The surface to be bound is a chemical patchwork. Greasy side chains on neighbouring strands favor nonpolar partners, lysines call for negative charge, and a bend of exposed backbone offers hydrogen bonds only to groups that can reach it. A binder must satisfy all three at once. The target is the PUA domain of glutamate 5-kinase from Halalkalibacterium halodurans, and the binder is a nanobody, which meets it mainly through three loops, CDR1, CDR2 and CDR3. Every structure here, and every gain, loss or tie, was computed; none was measured.

Target sequence: SGVVRIDQGAERAIMNEGKSLLPAGVTSVHGTFQAGDVVHIWNEQNKVIAKGQVTLSSEQLRKVQGRKSDEAKQLIPLV

Starting nanobody: QVQLVETGGGLVQPGGSLRLSCAASGFDIEFYRNGWARQVPGKGLEWVSYIIGDGNTWYQDSVKGRFTISRDNAKSTVYLQMNSLKPEDTAVYYCATREIIADDDDNSISWGQGTQVTVSS

Structure prediction before any mutation:
Amino acid sequence: SGVVRIDQGAERAIMNEGKSLLPAGVTSVHGTFQAGDVVHIWNEQNKVIAKGQVTLSSEQLRKVQGRKSDEAKQLIPLV
Amino acid sequence: QVQLVETGGGLVQPGGSLRLSCAASGFDIEFYRNGWARQVPGKGLEWVSYIIGDGNTWYQDSVKGRFTISRDNAKSTVYLQMNSLKPEDTAVYYCATREIIADDDDNSISWGQGTQVTVSS
Repeated sequence: SGVVRIDQGAERAIMNEGKSLLPAGVTSVHGTFQAGDVVHIWNEQNKVIAKGQVTLSSEQLRKVQGRKSDEAKQLIPLV
Repeated sequence: QVQLVETGGGLVQPGGSLRLSCAASGFDIEFYRNGWARQVPGKGLEWVSYIIGDGNTWYQDSVKGRFTISRDNAKSTVYLQMNSLKPEDTAVYYCATREIIADDDDNSISWGQGTQVTVSS
């Protein structure tokens, strides 16, 4: 039920560079979810590219989306 | 805990085939990026292939068309089918997994023990 949309850079990082999706690459958050829930990951063209378990709730992720890890830790210290 | 166990390595002649298997436990492989890296003698560790989502795959250029990664989520197993093997494919092959979603860039890759593939006449 939950969806996160990601930018083209994040899509390349995940698909071609062996990296995980980080909040910096999230462009929008849809639906309501808690940490541990499964969400779909959509690219900029709204194609589902993967599913994953989130470590942040939808509310938390909206606070840190688009931000680097250092900034995100300051906004949600438990992260 | 995440555990990965590789099998299927061995000695094979050039042009031959091998199928590597990676049995995974302690996590749901569907929500992880699953892949294979190799340690080629005299070179560093390099990614070979990985699978993410349902059918989204990546291959390094030197193995495209020869290697195929797949997985069986119900059996928690990742496979690497290696065809048309060449001497330069000689390496220790490691199964690896990483969370698709993470909260910072410090998340670690989980590695198996490695399985030796030797391509020699």

Residues are numbered sequentially along each chain. In the starting design, CDR1 and CDR2 lay over the target's Met15 to Gly18 bend and Lys51 strand, while CDR3 ran past Leu21 towards Lys73. Each design below was compared with the working design, the best so far.

### Design 1: positions 30 and 53

This design put aspartate in place of Glu30 in CDR1 and alanine in place of Gly53 in CDR2. It came out behind in the prediction, and the starting design was kept. Asp30 preserved the salt bridge to the target's Lys51, and Ala53 settled against the target's Ala50, where Gly53 had made only slight contact. Further away, the binder's Asp104 lost its salt bridge with the target's Lys73, and Ile101 lost contact with Gln53. The missing charge pair may have contributed, but the two substitutions cannot be separated.

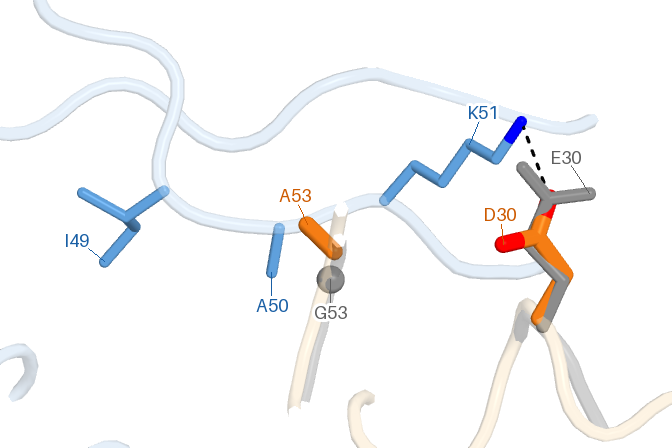
Aspartate in place of Glu30 and alanine in place of Gly53, with the target's Ile49, Ala50 and Lys51; old side chains are gray, new ones orange and target residues blue. Dashes in these pictures mark polar contacts in a single prediction; the text follows the consensus of the predictions, so the two can differ.

### Design 2: position 101

Here methionine took the place of Ile101 in CDR3. The modelled interface deteriorated, so the working design did not change. Ile101 had sat in a mostly nonpolar pocket formed by the target's Leu21, Ile41, Gly52, Gln53 and Val54. Met101 kept most of these neighbours, gaining Val39 and losing Gln53. Both side chains are nonpolar, so the difference may lie in shape: isoleucine is compact and branched, methionine long and flexible.

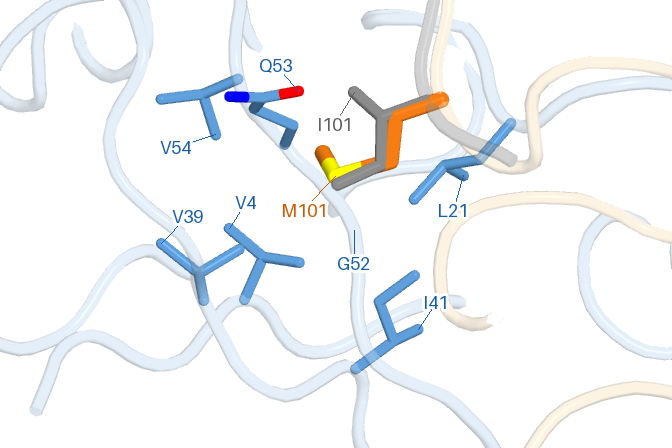
Methionine in place of Ile101, with the target's Val4, Leu21, Val39, Ile41, Gly52, Gln53 and Val54.

### Design 3: positions 52 and 98

Proline replaced Ile52 in CDR2, and serine replaced Arg98 in CDR3. Together they were predicted to diminish binding by a wide margin, and neither was carried forward. Ile52 had rested on the target's Met15, while the Arg98 side chain had hydrogen-bonded to the backbone of Gly18. The model could not place either new residue reliably, so the new contacts cannot be read. Both replacements are smaller, and lost reach is a plausible cause, though the share owed to each is unknown.

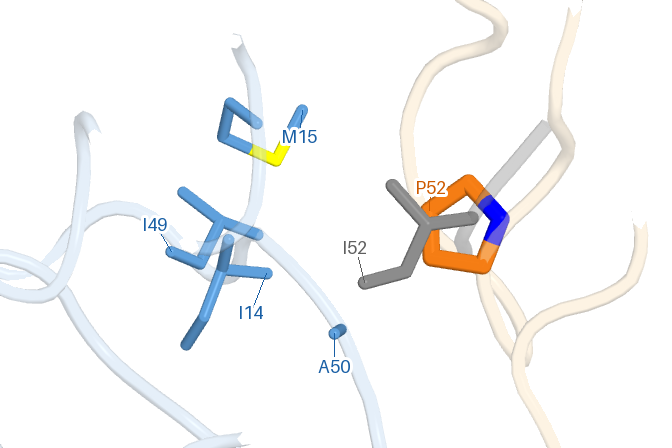
Proline in place of Ile52, with the target's Ile14, Met15, Ile49 and Ala50.

### Design 4: positions 31 and 57

This design carried tyrosine in place of Phe31 in CDR1 and phenylalanine in place of Thr57 in CDR2. It was a better predicted binder and became the working design. Tyr31 touched the same target residues as Phe31 had: Val38, Lys51, Gly52 and Gln53. Tyrosine keeps the aromatic ring and adds a polar hydroxyl, which may suit this mixed surface. Position 57 had no lasting contact with the target before or after, so the contacts do not explain the gain or say which substitution produced it.

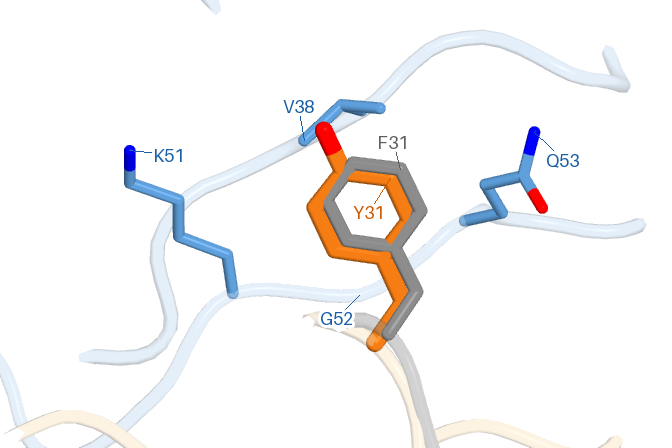
Tyrosine in place of Phe31, with the target's Val38, Lys51, Gly52 and Gln53.

### Design 5: positions 98 and 100

Two CDR3 residues changed: glutamine replaced Arg98 and leucine replaced Ile100. The modelled interface improved, and both substitutions joined the working design. Gln98 gave up the arginine's hydrogen bond to the backbone of the target's Gly18, keeping only light contact there. Leu100 held the backbone-to-backbone hydrogen bond with Leu21 but lost Ile100's contact with Ala50. Elsewhere, Tyr50 exchanged a hydrogen bond to the backbone of Asn16 for bonds to those of Glu17 and Gly18, and Tyr32 gained one to Gln53. These new polar contacts may account for the gain, but it belongs to the pair.

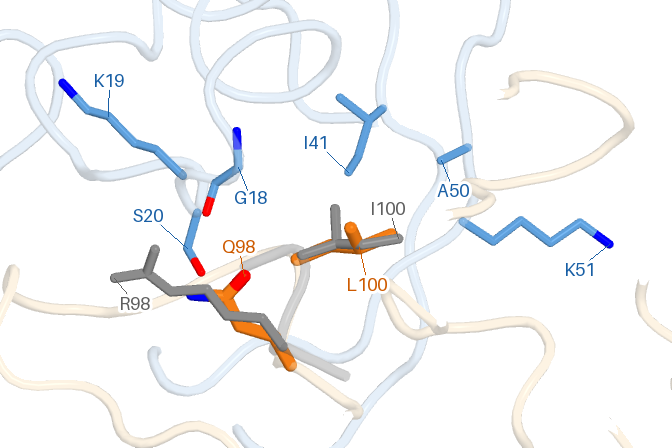
Glutamine in place of Arg98 and leucine in place of Ile100, with the target's Gly18, Lys19, Ser20, Ile41, Ala50 and Lys51.

### Design 6: positions 32 and 50

Aspartate stood in for Tyr32 in CDR1 and phenylalanine for Tyr50 in CDR2. The result was a much poorer predicted binder, and the working design stayed in place. Phe50 still lay against the target's Met15 and Gly18, but without a hydroxyl it lost the side-chain hydrogen bonds to the backbone of Met15, Glu17 and Gly18. Asp32 lost the bond to Gln53, and the salt bridge between Asp104 and Lys73 also vanished. The lost polar contacts probably mattered, though this pair cannot rank them.

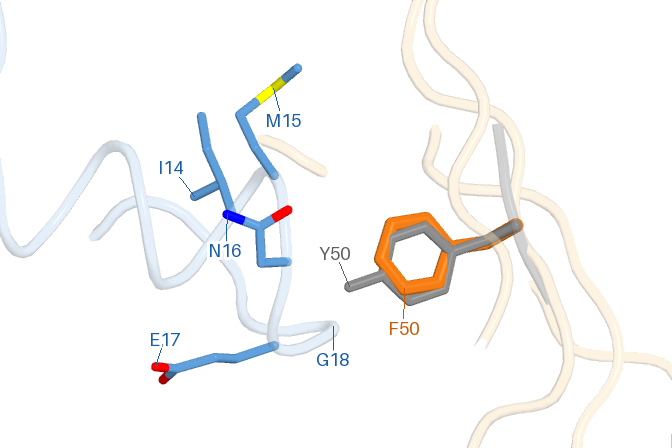
Phenylalanine in place of Tyr50, with the target's Ile14, Met15, Asn16, Glu17 and Gly18.

### Design 7: positions 32 and 50 again

This time leucine replaced Tyr32 and isoleucine replaced Tyr50. The design came out behind in the prediction and was set aside. Ile50 made only faint contact with the target's Ile14 and Met15, and all of Tyr50's hydrogen bonds were gone. Leu32 did not hold on to Gln53. Trp47, Ile52 and Asn56 picked up new contacts, but those were evidently not enough. A nonpolar side chain cannot replace tyrosine's hydrogen bonds, a likely part of the loss.

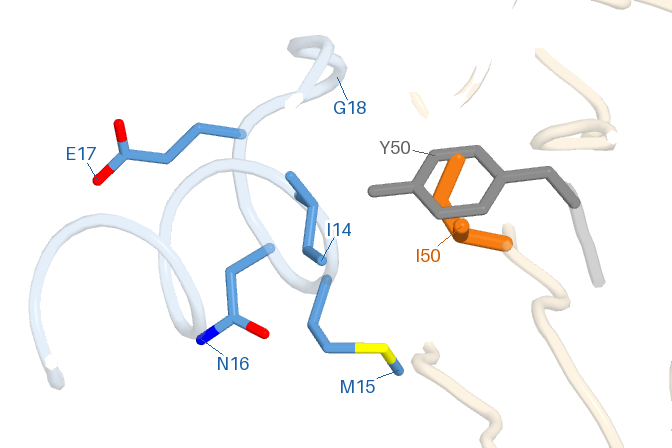
Isoleucine in place of Tyr50, with the target's Ile14, Met15, Asn16, Glu17 and Gly18.

### Design 8: position 33

Histidine was placed at Arg33 in CDR1. This single substitution was predicted to diminish binding sharply, and Arg33 remained. The arginine side chain had hydrogen-bonded to the backbone of the target's Ile14 and Lys19 while lying against Gly18. His33 kept the bond at Lys19 and touched all three residues, but lost the bond at Ile14. Histidine is shorter and usually less charged, which may explain why it served this stretch of backbone less well.

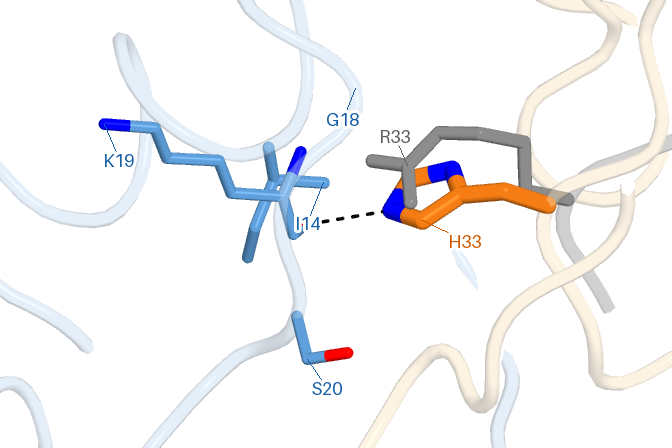
Histidine in place of Arg33, with the target's Ile14, Gly18, Lys19 and Ser20.

### Design 9: positions 98 and 99

In CDR3, lysine took the place of Gln98 and serine that of Glu99. The modelled interface deteriorated badly, leaving the working design as it was. Yet Lys98 gained a hydrogen bond to the backbone of the target's Gly18, and Ser99 kept the bond from its own backbone to Ser20. Losses lay elsewhere: Tyr32 from Gln53, Trp58 from the backbone of Asn16, and Asp103 from Leu56. The local contacts do not explain so large a drop, nor do they assign it to either substitution.

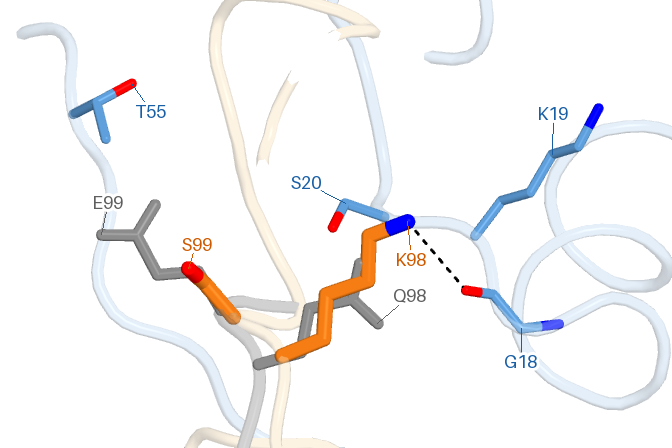
Lysine in place of Gln98 and serine in place of Glu99, with the target's Gly18, Lys19, Ser20 and Thr55.

### Design 10: positions 50 and 105

Lysine replaced Tyr50 in CDR2, and tyrosine replaced Asp105 in CDR3. This was a far poorer predicted binder, and it was not adopted. Tyr105 gained a good deal, lying against the target's Pro23, Lys68, Ser69 and Ala72 and hydrogen-bonding to the backbone of Arg67. Lys50, however, kept only weak contact with Glu17 and Gly18 and none of Tyr50's hydrogen bonds. Losing the aromatic, hydrogen-bonding side chain at position 50 may have outweighed the new contacts, although the pair does not prove it.

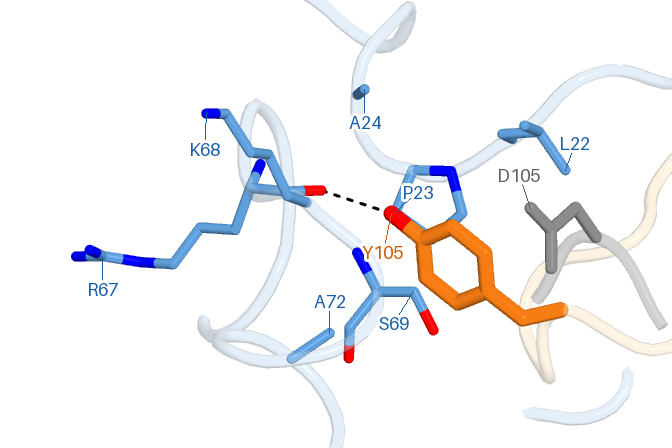
Tyrosine in place of Asp105, with the target's Leu22, Pro23, Ala24, Arg67, Lys68, Ser69 and Ala72.

### Design 11: position 104

Glutamate was substituted for Asp104 in CDR3. The prediction put it level with the working design, which therefore kept Asp104. Either residue formed a salt bridge with the target's Lys73, though Glu104 lost some of the closer side-chain contact. Both carry a negative charge, which is probably why the exchange made so little difference.

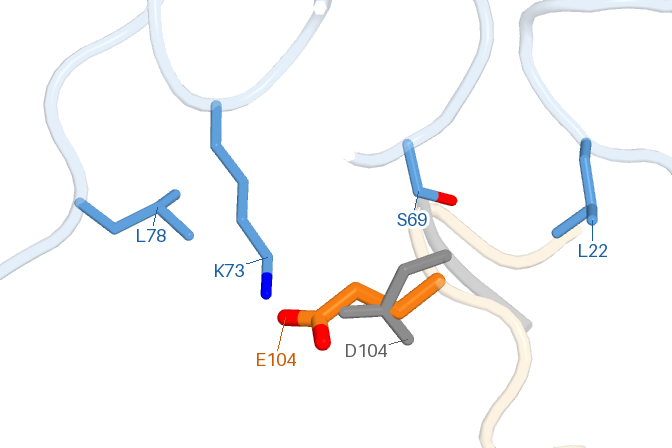
Glutamate in place of Asp104, with the target's Leu22, Ser69, Lys73 and Leu78.

### Design 12: position 103

Isoleucine was placed at Asp103 in CDR3. It was predicted to boost binding and entered the working design. Asp103 had touched the target's Leu56; Ile103 instead lay against Ala72 and Lys73, while its backbone hydrogen-bonded to Ser69. A nonpolar side chain probably suits the greasy parts of this surface better than a charged one, and the neighbouring Asp104 still paired with Lys73.

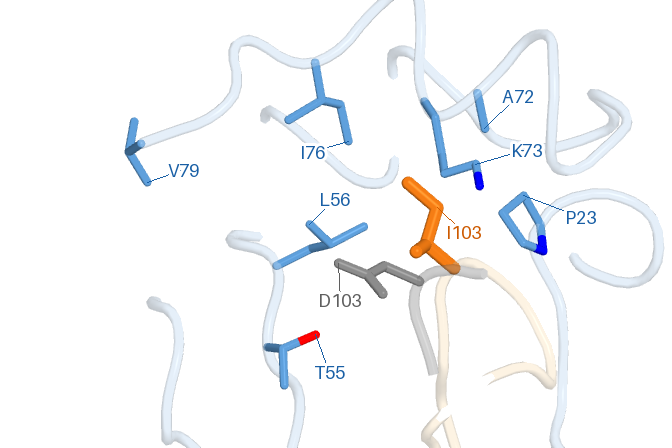
Isoleucine in place of Asp103, with the target's Pro23, Thr55, Leu56, Ala72, Lys73, Ile76 and Val79.

### Design 13: position 102

Asparagine was exchanged for Ala102 in CDR3. The design came out behind in the prediction, so alanine stayed. The backbone-to-backbone hydrogen bond with the target's Leu21 survived, and Leu100 even gained contact with Ile41. The contacts show no clear fault; the larger side chain may simply have fitted less well.

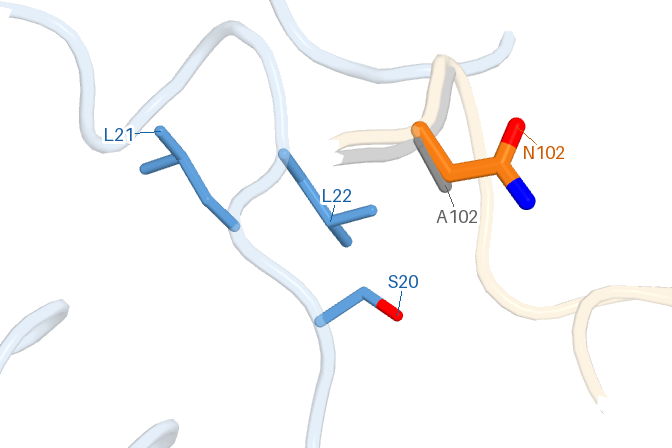
Asparagine in place of Ala102, with the target's Ser20, Leu21 and Leu22.

### Design 14: position 50 alone

Leucine replaced Tyr50, with nothing else altered. The modelled interface deteriorated severely, and the tyrosine was retained. Leu50 rested on the target's Asn16 but made none of the hydrogen bonds to the backbone of Met15, Glu17 and Gly18. Gln98 also lost its bond to the backbone of Gly18. New contacts from Arg33, Trp47 and Ile52 did not compensate. Leucine is nonpolar and lacks an aromatic ring, so it probably could not do tyrosine's double duty.

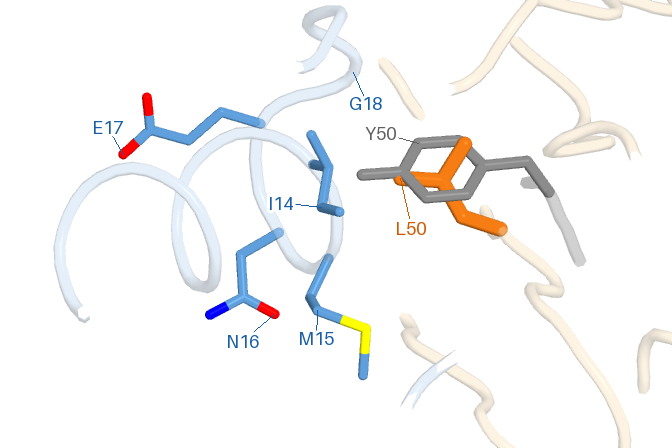
Leucine in place of Tyr50, with the target's Ile14, Met15, Asn16, Glu17 and Gly18.

### Design 15: positions 99 and 102

Glutamine took over from Glu99 and leucine from Ala102, both in CDR3. The pair made a poorer predicted binder, and the working design was unchanged. Both backbone links persisted, from position 99 to the target's Ser20 and from position 102 to Leu21. Leu102 also touched Ser20, while Tyr32 lost its contact with Gln53 beyond the hydrogen bond. Extra bulk at position 102 may again have been unwelcome, but the change at 99 clouds that reading.

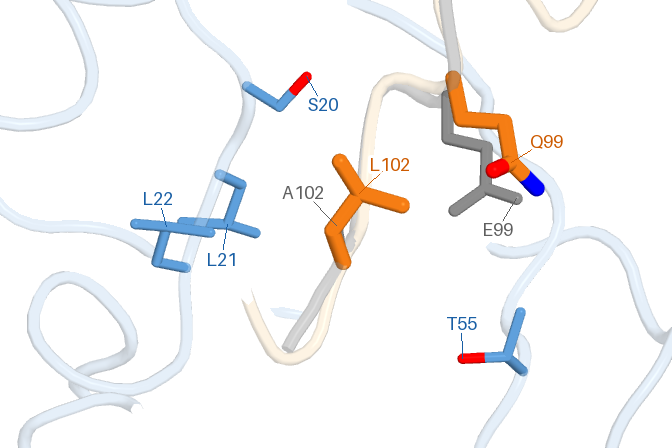
Glutamine in place of Glu99 and leucine in place of Ala102, with the target's Ser20, Leu21, Leu22 and Thr55.

### Design 16: position 32 alone

Threonine replaced Tyr32 in CDR1. Predicted binding was essentially unchanged, and the working design kept its tyrosine. Thr32, a smaller side chain, lost both the hydrogen bond and the closer contact with the target's Gln53. Ile103 shifted from Ala72 towards Leu56. The Gln53 contact therefore seems to add little, or its loss was offset elsewhere.

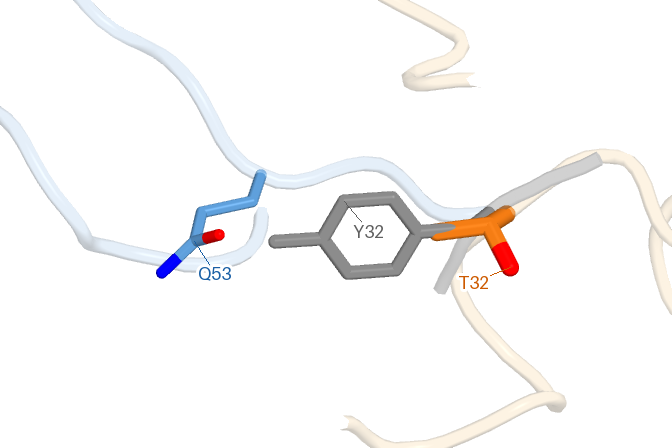
Threonine in place of Tyr32, with the target's Gln53.

### The overall best

The best design was the one that introduced Ile103. It differed from the start by Tyr31, Phe57, Gln98, Leu100 and Ile103, and was a far better predicted binder than the starting design.

Final nanobody: QVQLVETGGGLVQPGGSLRLSCAASGFDIEYYRNGWARQVPGKGLEWVSYIIGDGNFWYQDSVKGRFTISRDNAKSTVYLQMNSLKPEDTAVYYCATQELIAIDDDNSISWGQGTQVTVSS

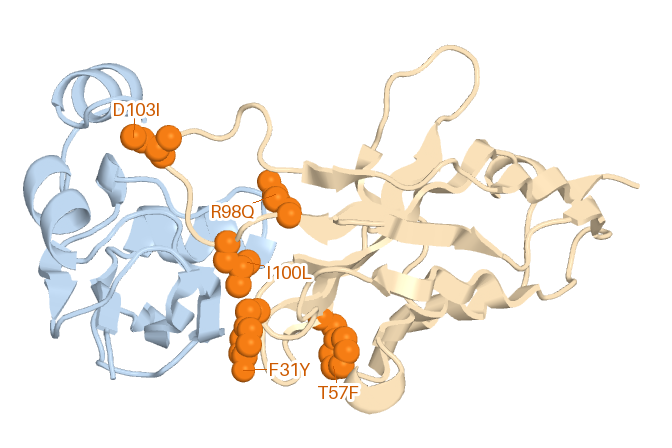
The whole final complex, with the target pale blue, the binder pale orange, and the side chains that differ from the start shown as orange spheres.

### What this target wants from a binder

The predictions favor tyrosine at position 50 most consistently. Its ring lies on the target's Met15 and Gly18 while its hydroxyl serves the nearby backbone. Leucine alone was far worse, and phenylalanine, isoleucine and lysine all fell behind in pairs. Arginine at 33 also looks important for reaching the backbone of Ile14 and Lys19; histidine was a poor substitute.

In CDR3, the predictions favor a compact, branched nonpolar residue at 101, for the pocket around Leu21, Ile41 and Val54, and a small one at 102. Isoleucine at 103 was a clear gain over aspartate beside Leu56, Ala72 and Lys73. At 104 a negative charge facing Lys73 is a sensible choice, and aspartate and glutamate did equally well.

Other lessons are looser. Tyr31 with Phe57, and Gln98 with Leu100, helped as pairs, so their separate merits are unknown. Position 32 tolerated threonine; aspartate and leucine there were tested only alongside damaging changes at 50. Proline at 52 and changes at 99 appeared only in losing pairs, which argues for caution, not a firm rule. Above all, the predictions warn against trading Tyr50 or Arg33 for contacts elsewhere: new contacts repeatedly failed to make up for losing them.